The surface that this minibinder covers on its target, a TauD/TfdA-like domain-containing protein from Acinetobacter, is built mainly of strands and loops. It presents a hydrophobic patch bordered by charged side chains and exposed backbone groups. All structures here are predictions, and every effect on binding is estimated from them rather than measured.

The target sequence is: MHGDCLVSSLKDSISSSGFLIIDNVNSMDDVLDITQSLGEIRTLNKKDIQVIQPSTKEKSKSKSLSYFHGFEDFPLHNDTVFWEQPARYIIFYMQEKSNTSTIILDRNEVKRILNIFFNKKPIFLKKKETGISYSFPLLGNSNEYICYDPCYMKPINDDAKLFVQELENSVSKAVPIQWIGNRLVIVDNWYVLHGRKAVDSADFDRKLFRFYRA

The starting binder, of 94 residues, is: MSLKEEIEELIEEVEEVMKKYRKTLTKQQRKKLKNRIIFLKESLKIIEEQEKELKEGGESSEERKEWFEEFKEELREVLEEIIEDVREIVKKNQ

Predicted starting complex, target first:
């Protein structure tokens, strides 16, 4: 394996399946350097990098409240759907090992679903910061990329309900990604969907770093 | 004026804008207006289907009625956004 294939063709390496795993990445500085060619960092909530970990308030209780730890099950979705144009790349990095896994519905499966709905009209109401708007899950000038997050988007017609059902039926085809330590995962947020399996409460102190480029 | 009538009038207004400014609308503006028409027409279909089911169902579920009222509330907010967007597009094409 050529170690520098990432420098000149990182985007090409990602585009094949819609995600890329890079192991033995020892620091956030290395993450920033490796991903630099993907574009400018996009700020979310006034922060360049988000740290996802269980709340310290939850550790003081006799019973874990896994819903509030940020590691709960999430269905397949895209990030930043409330932006006018969602972020192109999601960068995930975890230095420690965790029993929690990320799942990814890869580019081929997403394309299969989009092809089913090519001539249909799946319409959603989408919550934005400034109010409610409508959306189609097929965005872009060519209808070639996907924009869907069930936390922000409510299906309003039969085609949208069928689209959600097709995604739910496809969860078993998603690729699990384990967090084995010093692992960097880059997700093409325009061409794949990702989700998360339930958090093991024993992982309370583990930090998942996330940021967006382009 | 009823919500259904408001939607019907807005569809006609968008169609008139697309006709009047056919030569000056950008490709992106035209696509946005076409998508607005699609959404508005689907919204009419939803309203008609829900009204029919509420009339024909002897006993409608509380959940269906509550969903429909919430949908109409949300729809009015989207209609105001569409009206504003159409006005902005008209201004840019004058």
């Amino acid at each position: 394996m050529h170690g520098d294939c990432l420098v000149s063709s990182l985007k090409d390496s990602i585009s094949s399946s819609g995600f890329l795993i890079i192991d033995n990445v020892n620091s956030m500085d290395d993450v920033l350097d490796i991903t630099q060619s993907l574009g400018e960092i996009r700020t979310l909530n006034k922060k360049d990098i988000q740290v996802i970990q269980p709340s310290t308030k939850e550790k003081s209780k006799s019973k874990s409240l896994s819903y509030f730890h940020g590691f709960e099950d999430f269905p397949l979705h895209n990030d930043t759907v409330f932006w006018e144009q969602p972020a192109r790349y999601i960068i995930f990095y975890m230095q420690e090992k965790s029993n929690t896994s990320t799942i990814i519905l890869d580019r081929n499966e997403v394309k299969r679903i989009l092809n089913i709905f090519f001539n249909k009209k799946p319409i959603f109401l989408k919550k934005k910061e400034t109010g409610i708007s409508y959306s189609f899950p097929l965005l872009g000038n060519s209808n070639e990329y996907i924009c869907y997050d069930p936390c922000y988007m409510k299906p309003i017609n039969d085609d949208a309900k069928l689209f959600v059902q097709e995604l739910e039926n496809s969860v078993s085809k998603a690729v699990p990604i384990q967090w084995i330590g010093n692992r960097l995962v880059i997700v093409d947020n325009w061409y794949v969907l990702h989700g998360r399996k339930a958090v093991d409460s024993a992982d309370f102190d583990r930090k998942l770093f996330r940021f967006y480029r382009a | 004026m009823s919500l259904k009538e408001e939607i019907e009038e807005l569809i006609e207004e968008v169609e008139e804008v697309m006709k009047k400014y056919r030569k000056t609308l950008t490709k992106q503006q035209r696509k946005k207006l076409k998508n607005r028409i699609i959404f508005l027409k689907e919204s009419l279909k939803i309203i008609e289907e829900q009204e029919k089911e509420l009339k024909e169902g002897g006993e409608s579920s509380e959940e269906r009625k509550e969903w429909f009222e919430e949908f109409k509330e949300e729809l009015r907010e989207v209609l105001e956004e569409i009206i504003e967007d159409v006005r902005e597009i008209v201004k840019k094409n004058q």

The binder's second helix lies against target Ile123, Tyr134, Phe136 and Ile156, while its third covers target Leu125, Ile132 and Ser133. Each mutant is made from, and compared with, the template: the best design so far, initially the starting binder.

Glu77Asn leaves the predicted hold of the binder on the target much looser. Glu77, in the third helix, rests against target Ile132 and hydrogen-bonds to its backbone. The shorter asparagine may not reach that far, although the mutant cannot be placed reliably enough to tell.

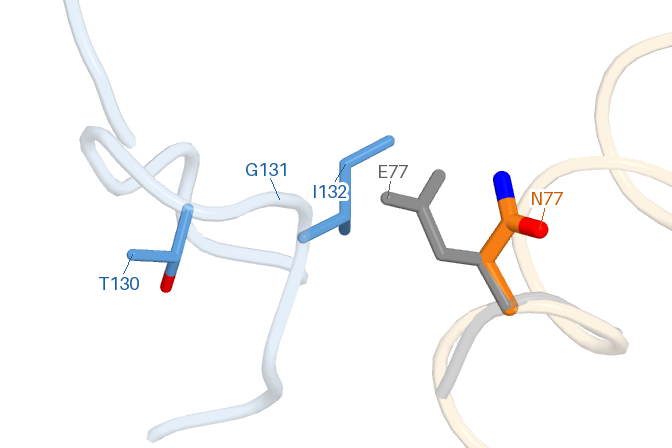
Glu77Asn laid onto the template's pose, with the old side chain gray, the new one orange, and target Thr130, Gly131 and Ile132 blue. In every panel, a dashed line is a polar contact in that particular model; the text counts only contacts that most of the models share.

When it comes to Glu77Ile, computed binding gets worse. Isoleucine could in principle pack against target Ile132, but its side chain cannot form a hydrogen bond. The binding mode is uncertain, yet both replacements suggest that this position benefits from length combined with a polar tip.

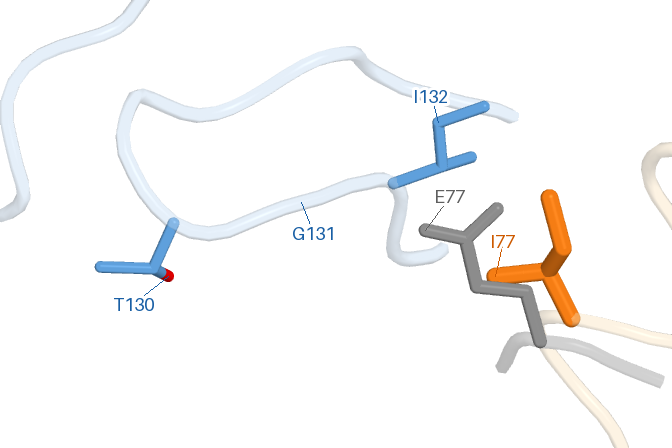
Glu77Ile beside target Thr130, Gly131 and Ile132.

Carrying Phe39Tyr/Glu70Gln, the binder is expected to attach far less firmly. Phe39, in the second helix, nestles among target Ile123, Leu125, Tyr134 and Ile156, whereas Glu70, in the third, only grazes target Lys154. Burying a hydroxyl in the hydrophobic patch could be costly, but no dependable complex emerges and the two mutations are not separated.

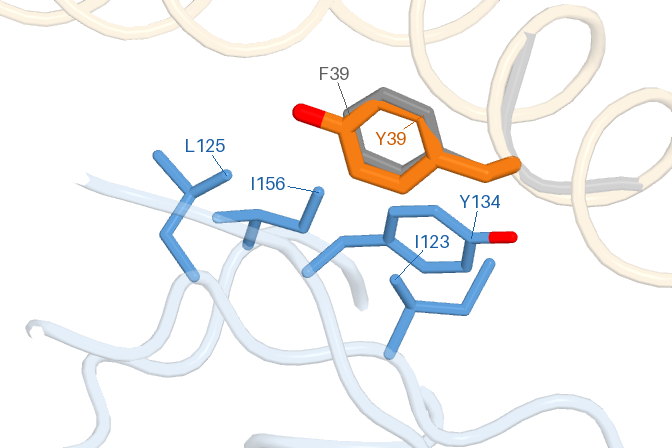
Phe39Tyr superimposed on the template's pose, among target Ile123, Leu125, Tyr134 and Ile156.

As a result of Lys31Ser, predicted affinity is lost. Lys31 extends from the second helix to hydrogen-bond with the backbone of Asn141 in a target loop. Serine is probably too short to span the gap, though the mutant's placement is unresolved.

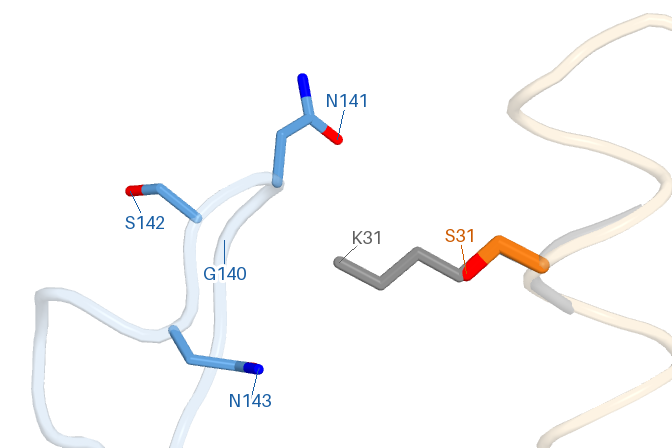
Lys31Ser laid onto the template's pose, near the target loop from Gly140 to Asn143.

Modelled binding strength for the Glu70Gly mutant seems lower than for the template, and its docking is uncertain. The marginal contact of Glu70 with target Lys154 hardly explains this. Glycine may destabilize the helix, or the lost negative charge may matter at a distance.

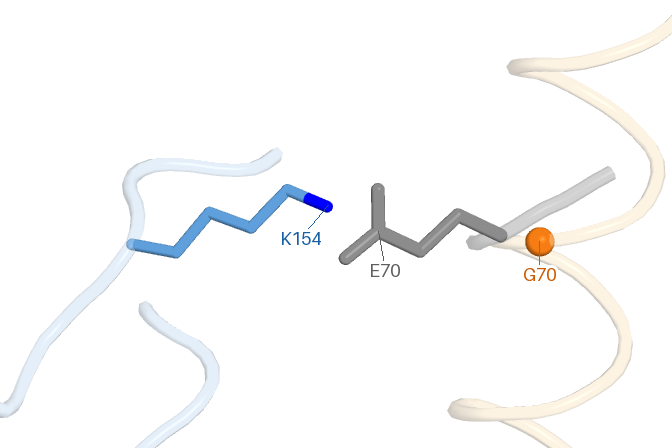
Glu70Gly laid onto the template's pose, with target Lys154.

Phe71Met loosens the binder's computed grip. Phe71, in the third helix, lies against target Leu125 and Ile156. The contacts of the methionine cannot be assigned, but a flexible chain plausibly covers these aliphatic residues less well than a broad, rigid ring.

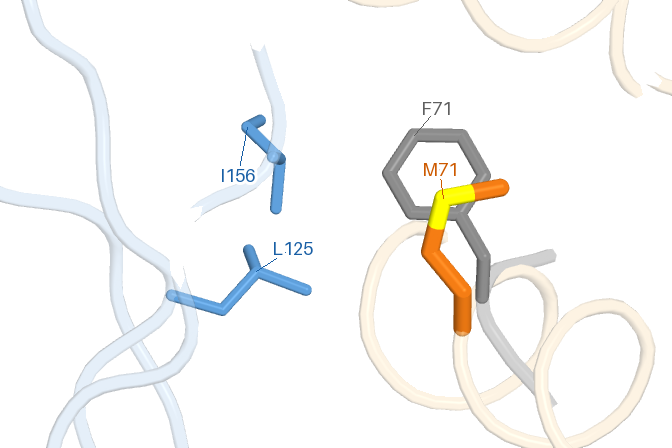
Phe71Met beside target Leu125 and Ile156.

With Lys32Tyr, predicted binding worsens. Lys32, in the second helix, merely brushes target Tyr134, and the mutant has no well-defined position on the target. The contacts do not account for the loss.

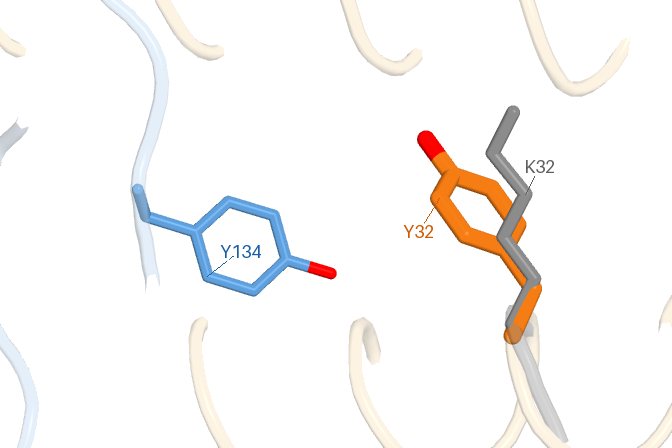
Lys32Tyr superimposed on the template's pose, near target Tyr134.

Bearing Phe39Met, the binder is predicted to attach much less firmly, and no trustworthy arrangement is found. Methionine is hydrophobic, like the ring it replaces, so the hollow formed by target Ile123, Leu125, Tyr134 and Ile156 appears to call for aromatic shape and bulk as well.

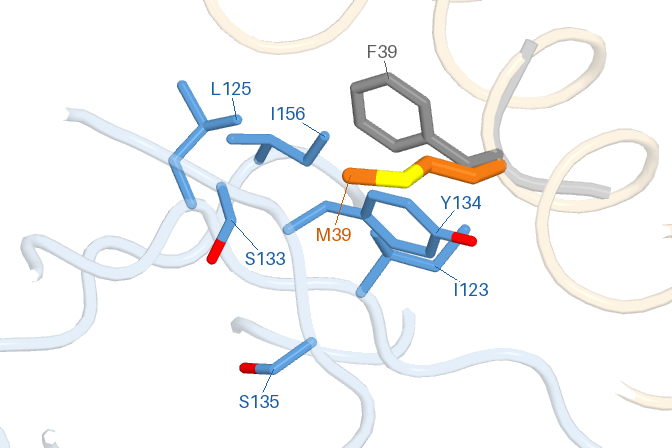
Phe39Met laid onto the template's pose, facing target Ile123, Leu125, Tyr134 and Ile156.

Through Arg36Met/Glu49Arg, a great deal of predicted affinity is gained. Both positions lie in the second helix. Arg36 packs against target Tyr134 and hydrogen-bonds to it through both side chain and backbone. Met36 keeps only the backbone bond, and binder Val78 and Ile82 now close against the tyrosine. Where Glu49 has no lasting partner, Arg49 forms a salt bridge with target Asp158. Better hydrophobic enclosure and better charge matching may both contribute. This double mutant becomes the template.

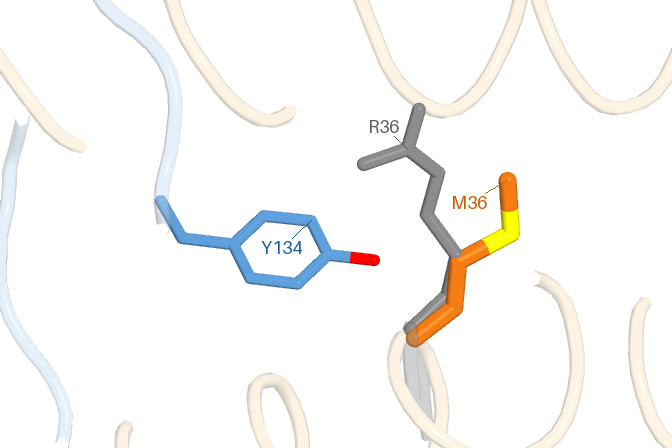
Arg36Met beside target Tyr134.

Computed binding strength for Phe39Met in this new background seems far lower than for the template. Met39 retains contact with target Tyr134 but gives up target Ile123, Leu125 and Ile156. Binder Glu77 also loses its hydrogen bond and packing with target Ile132, which suggests that an underfilled hollow unsettles the neighboring helix too.

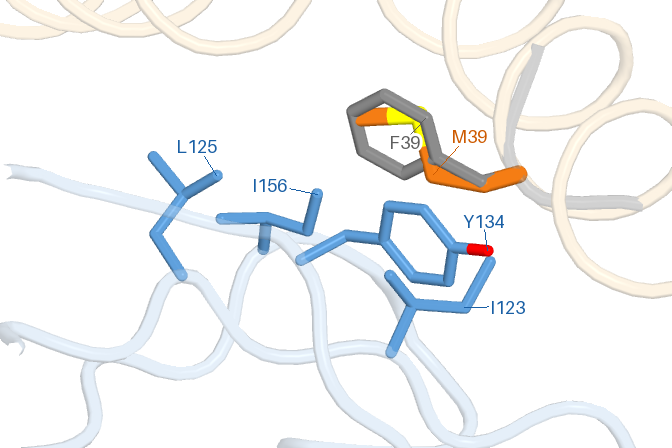
Phe39Met among target Ile123, Leu125, Tyr134 and Ile156.

Lys31Gln/Val78Gln leaves the modelled hold far looser, with no reliable binding geometry. In the template, Lys31 hydrogen-bonds to the backbone of target Gly140, and Val78, in the third helix, fits against target Ile132, Ser133 and Tyr134. Shortening the lysine could break the loop contact, and a larger, polar amide may suit the valine's site poorly. Either could be responsible.

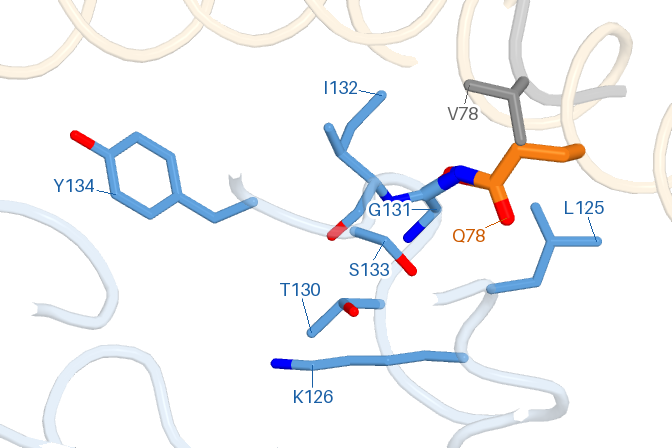
Val78Gln facing target Leu125, Ile132, Ser133 and Tyr134.

In the case of Lys27Pro/Glu81Gln, predicted binding stays about where it was. Neither lysine nor proline at position 27, in the second helix, engages the target steadily. In the third helix, Gln81 gives up the salt bridge of Glu81 with target Lys128, so that pairing appears dispensable, perhaps because water competes for it. The mutations are not carried forward.

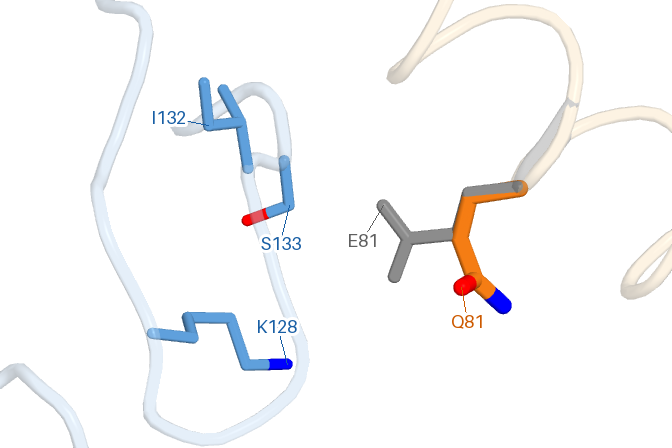
Glu81Gln near target Lys128, Ile132 and Ser133.

Carrying Met36Tyr/Val78Pro, the binder is expected to attach far less firmly. Tyr36 packs against target Tyr134 but loses the backbone hydrogen bond to it, while Pro78 keeps target Ile132 and Ser133 and no longer reaches the tyrosine. Binder Glu77 stops packing against target Ile132, although binder Ile46 picks up target Asn157. Proline may distort the third helix, but its share of the loss is not isolated.

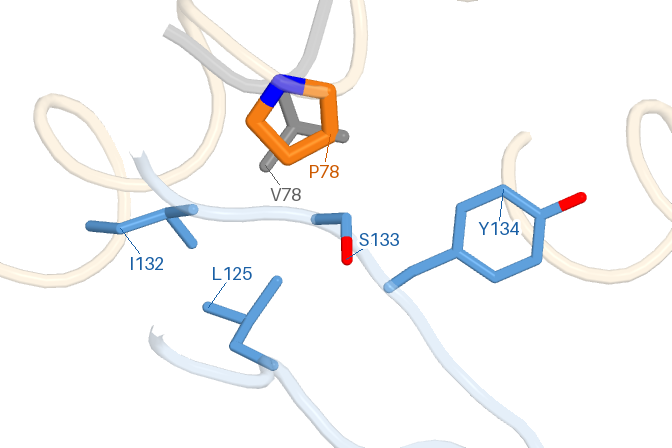
Val78Pro with target Leu125, Ile132, Ser133 and Tyr134.

As a result of Asn35Val/Ile46Ser, both in the second helix, much computed affinity is lost. Val35 preserves the asparagine's contact with target Phe136 and adds target Tyr134. Ser46 trades packing against target Ile156 for a hydrogen bond to its backbone. Elsewhere, binder Met36 loses its bond to target Tyr134, binder Glu74 leaves target Leu125, and binder Arg49 approaches the like charge of target Lys161. The new contacts apparently fail to repay a wider disturbance.

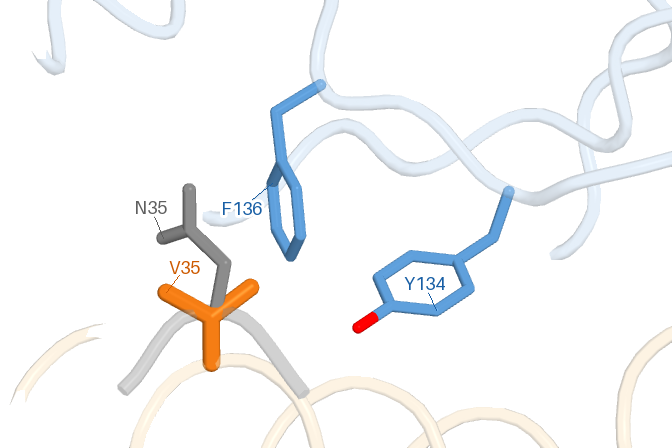
Asn35Val beside target Tyr134 and Phe136.

Predicted binding strength for the Arg49Leu mutant seems lower than for the template. The salt bridge to target Asp158 disappears, and leucine finds no stable contact in its place. This single change supports a contribution from the arginine itself, most likely through its charge.

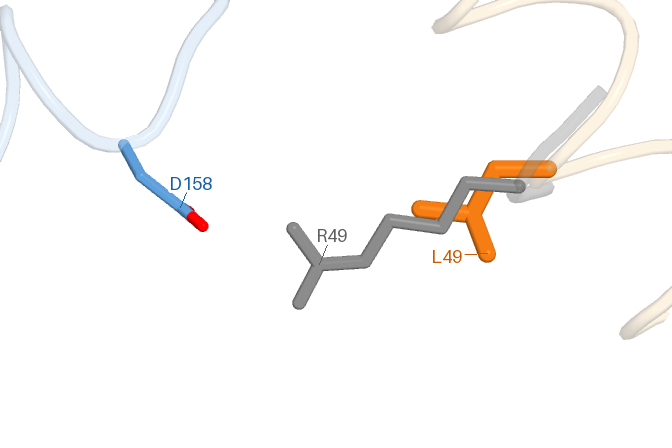
Arg49Leu near target Asp158.

Val78Lys/Glu81Tyr leaves the expected hold much looser, and the complex is poorly defined. A long, charged side chain replaces the valine that fits against target Ile132, Ser133 and Tyr134, and the salt bridge to target Lys128 is no longer possible. Since that bridge appears dispensable, suspicion falls on the new lysine or on the bulk of the new tyrosine.

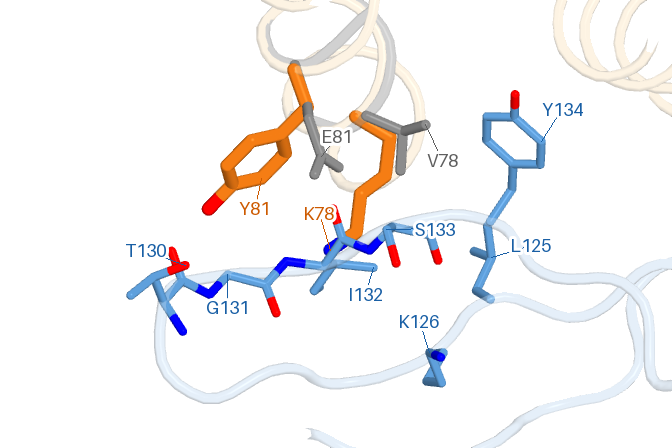
Val78Lys/Glu81Tyr laid onto the template's pose, near target Leu125, Ile132, Ser133 and Tyr134.

When it comes to Phe39Trp, modelled binding gets better. Trp39 keeps the contacts with target Ile123, Leu125, Tyr134 and Ile156, extends to target Phe136, and hydrogen-bonds to the backbone of target Phe124. The indole probably fills the hollow more completely while supplying a donor that phenylalanine lacks. Around it, binder Met36 exchanges its backbone bond to target Tyr134 for packing, binder Asp85 gains a hydrogen bond to that tyrosine, and binder Ile46 meets target Asn157. A salt bridge between binder Glu70 and target Lys154 is lost. The mutation is kept.

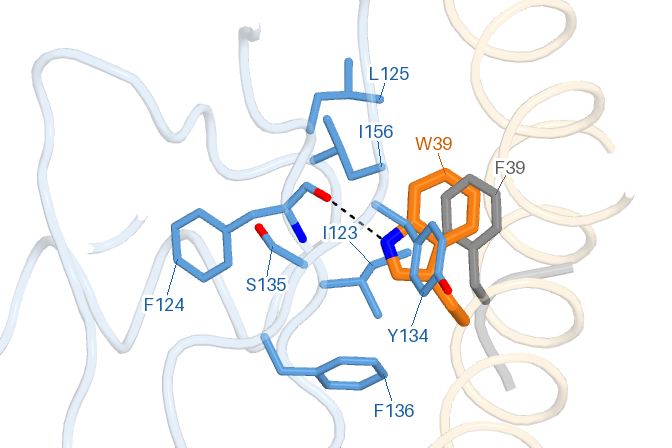
Phe39Trp among target Ile123, Phe124, Leu125, Tyr134, Phe136 and Ile156.

The best design overall is Arg36Met/Phe39Trp/Glu49Arg, which has a confidently modelled interface and is predicted to bind far better than the starting binder.

Its sequence is: MSLKEEIEELIEEVEEVMKKYRKTLTKQQRKKLKNMIIWLKESLKIIERQEKELKEGGESSEERKEWFEEFKEELREVLEEIIEDVREIVKKNQ

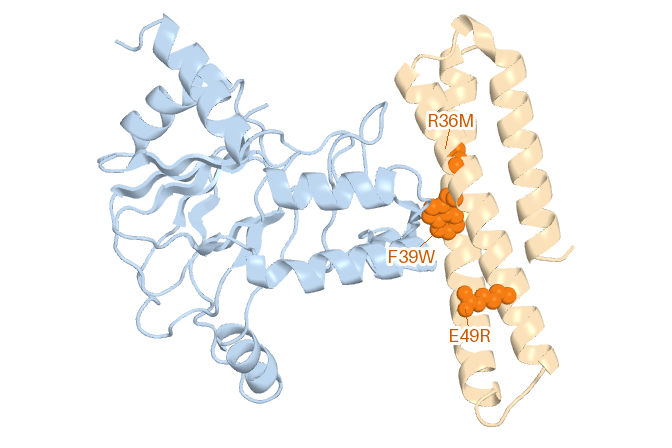
The whole final complex, with the target pale blue, the binder pale orange, and the side chains of binder Met36, Trp39 and Arg49 as orange spheres.

Against this target, the predictions favor a large aromatic anchor at binder position 39. Tryptophan, which combines broad packing with a hydrogen bond to the target backbone, does better than phenylalanine, and methionine does far worse in both backgrounds. The favored design surrounds this anchor with hydrophobic side chains: binder Met36, Val78 and Ile82 around target Tyr134, and binder Ile46 and Phe71 against target Ile156. Of these, only Phe71 is tested alone.

At the rim, the predictions favor long polar side chains, with binder Arg49 opposite target Asp158, Glu77 at the backbone of target Ile132, and Lys31 reaching the target loop, where its final partner is Asn143. The salt bridge of binder Glu81 seems to matter less. The models argue against shortening positions 31 and 77, making 49 or 77 aliphatic, and placing glycine at 70 or tyrosine at 32. With the caution due to double mutants, they also discourage tyrosine at 39, serine at 46, and glutamine, lysine or proline at 78.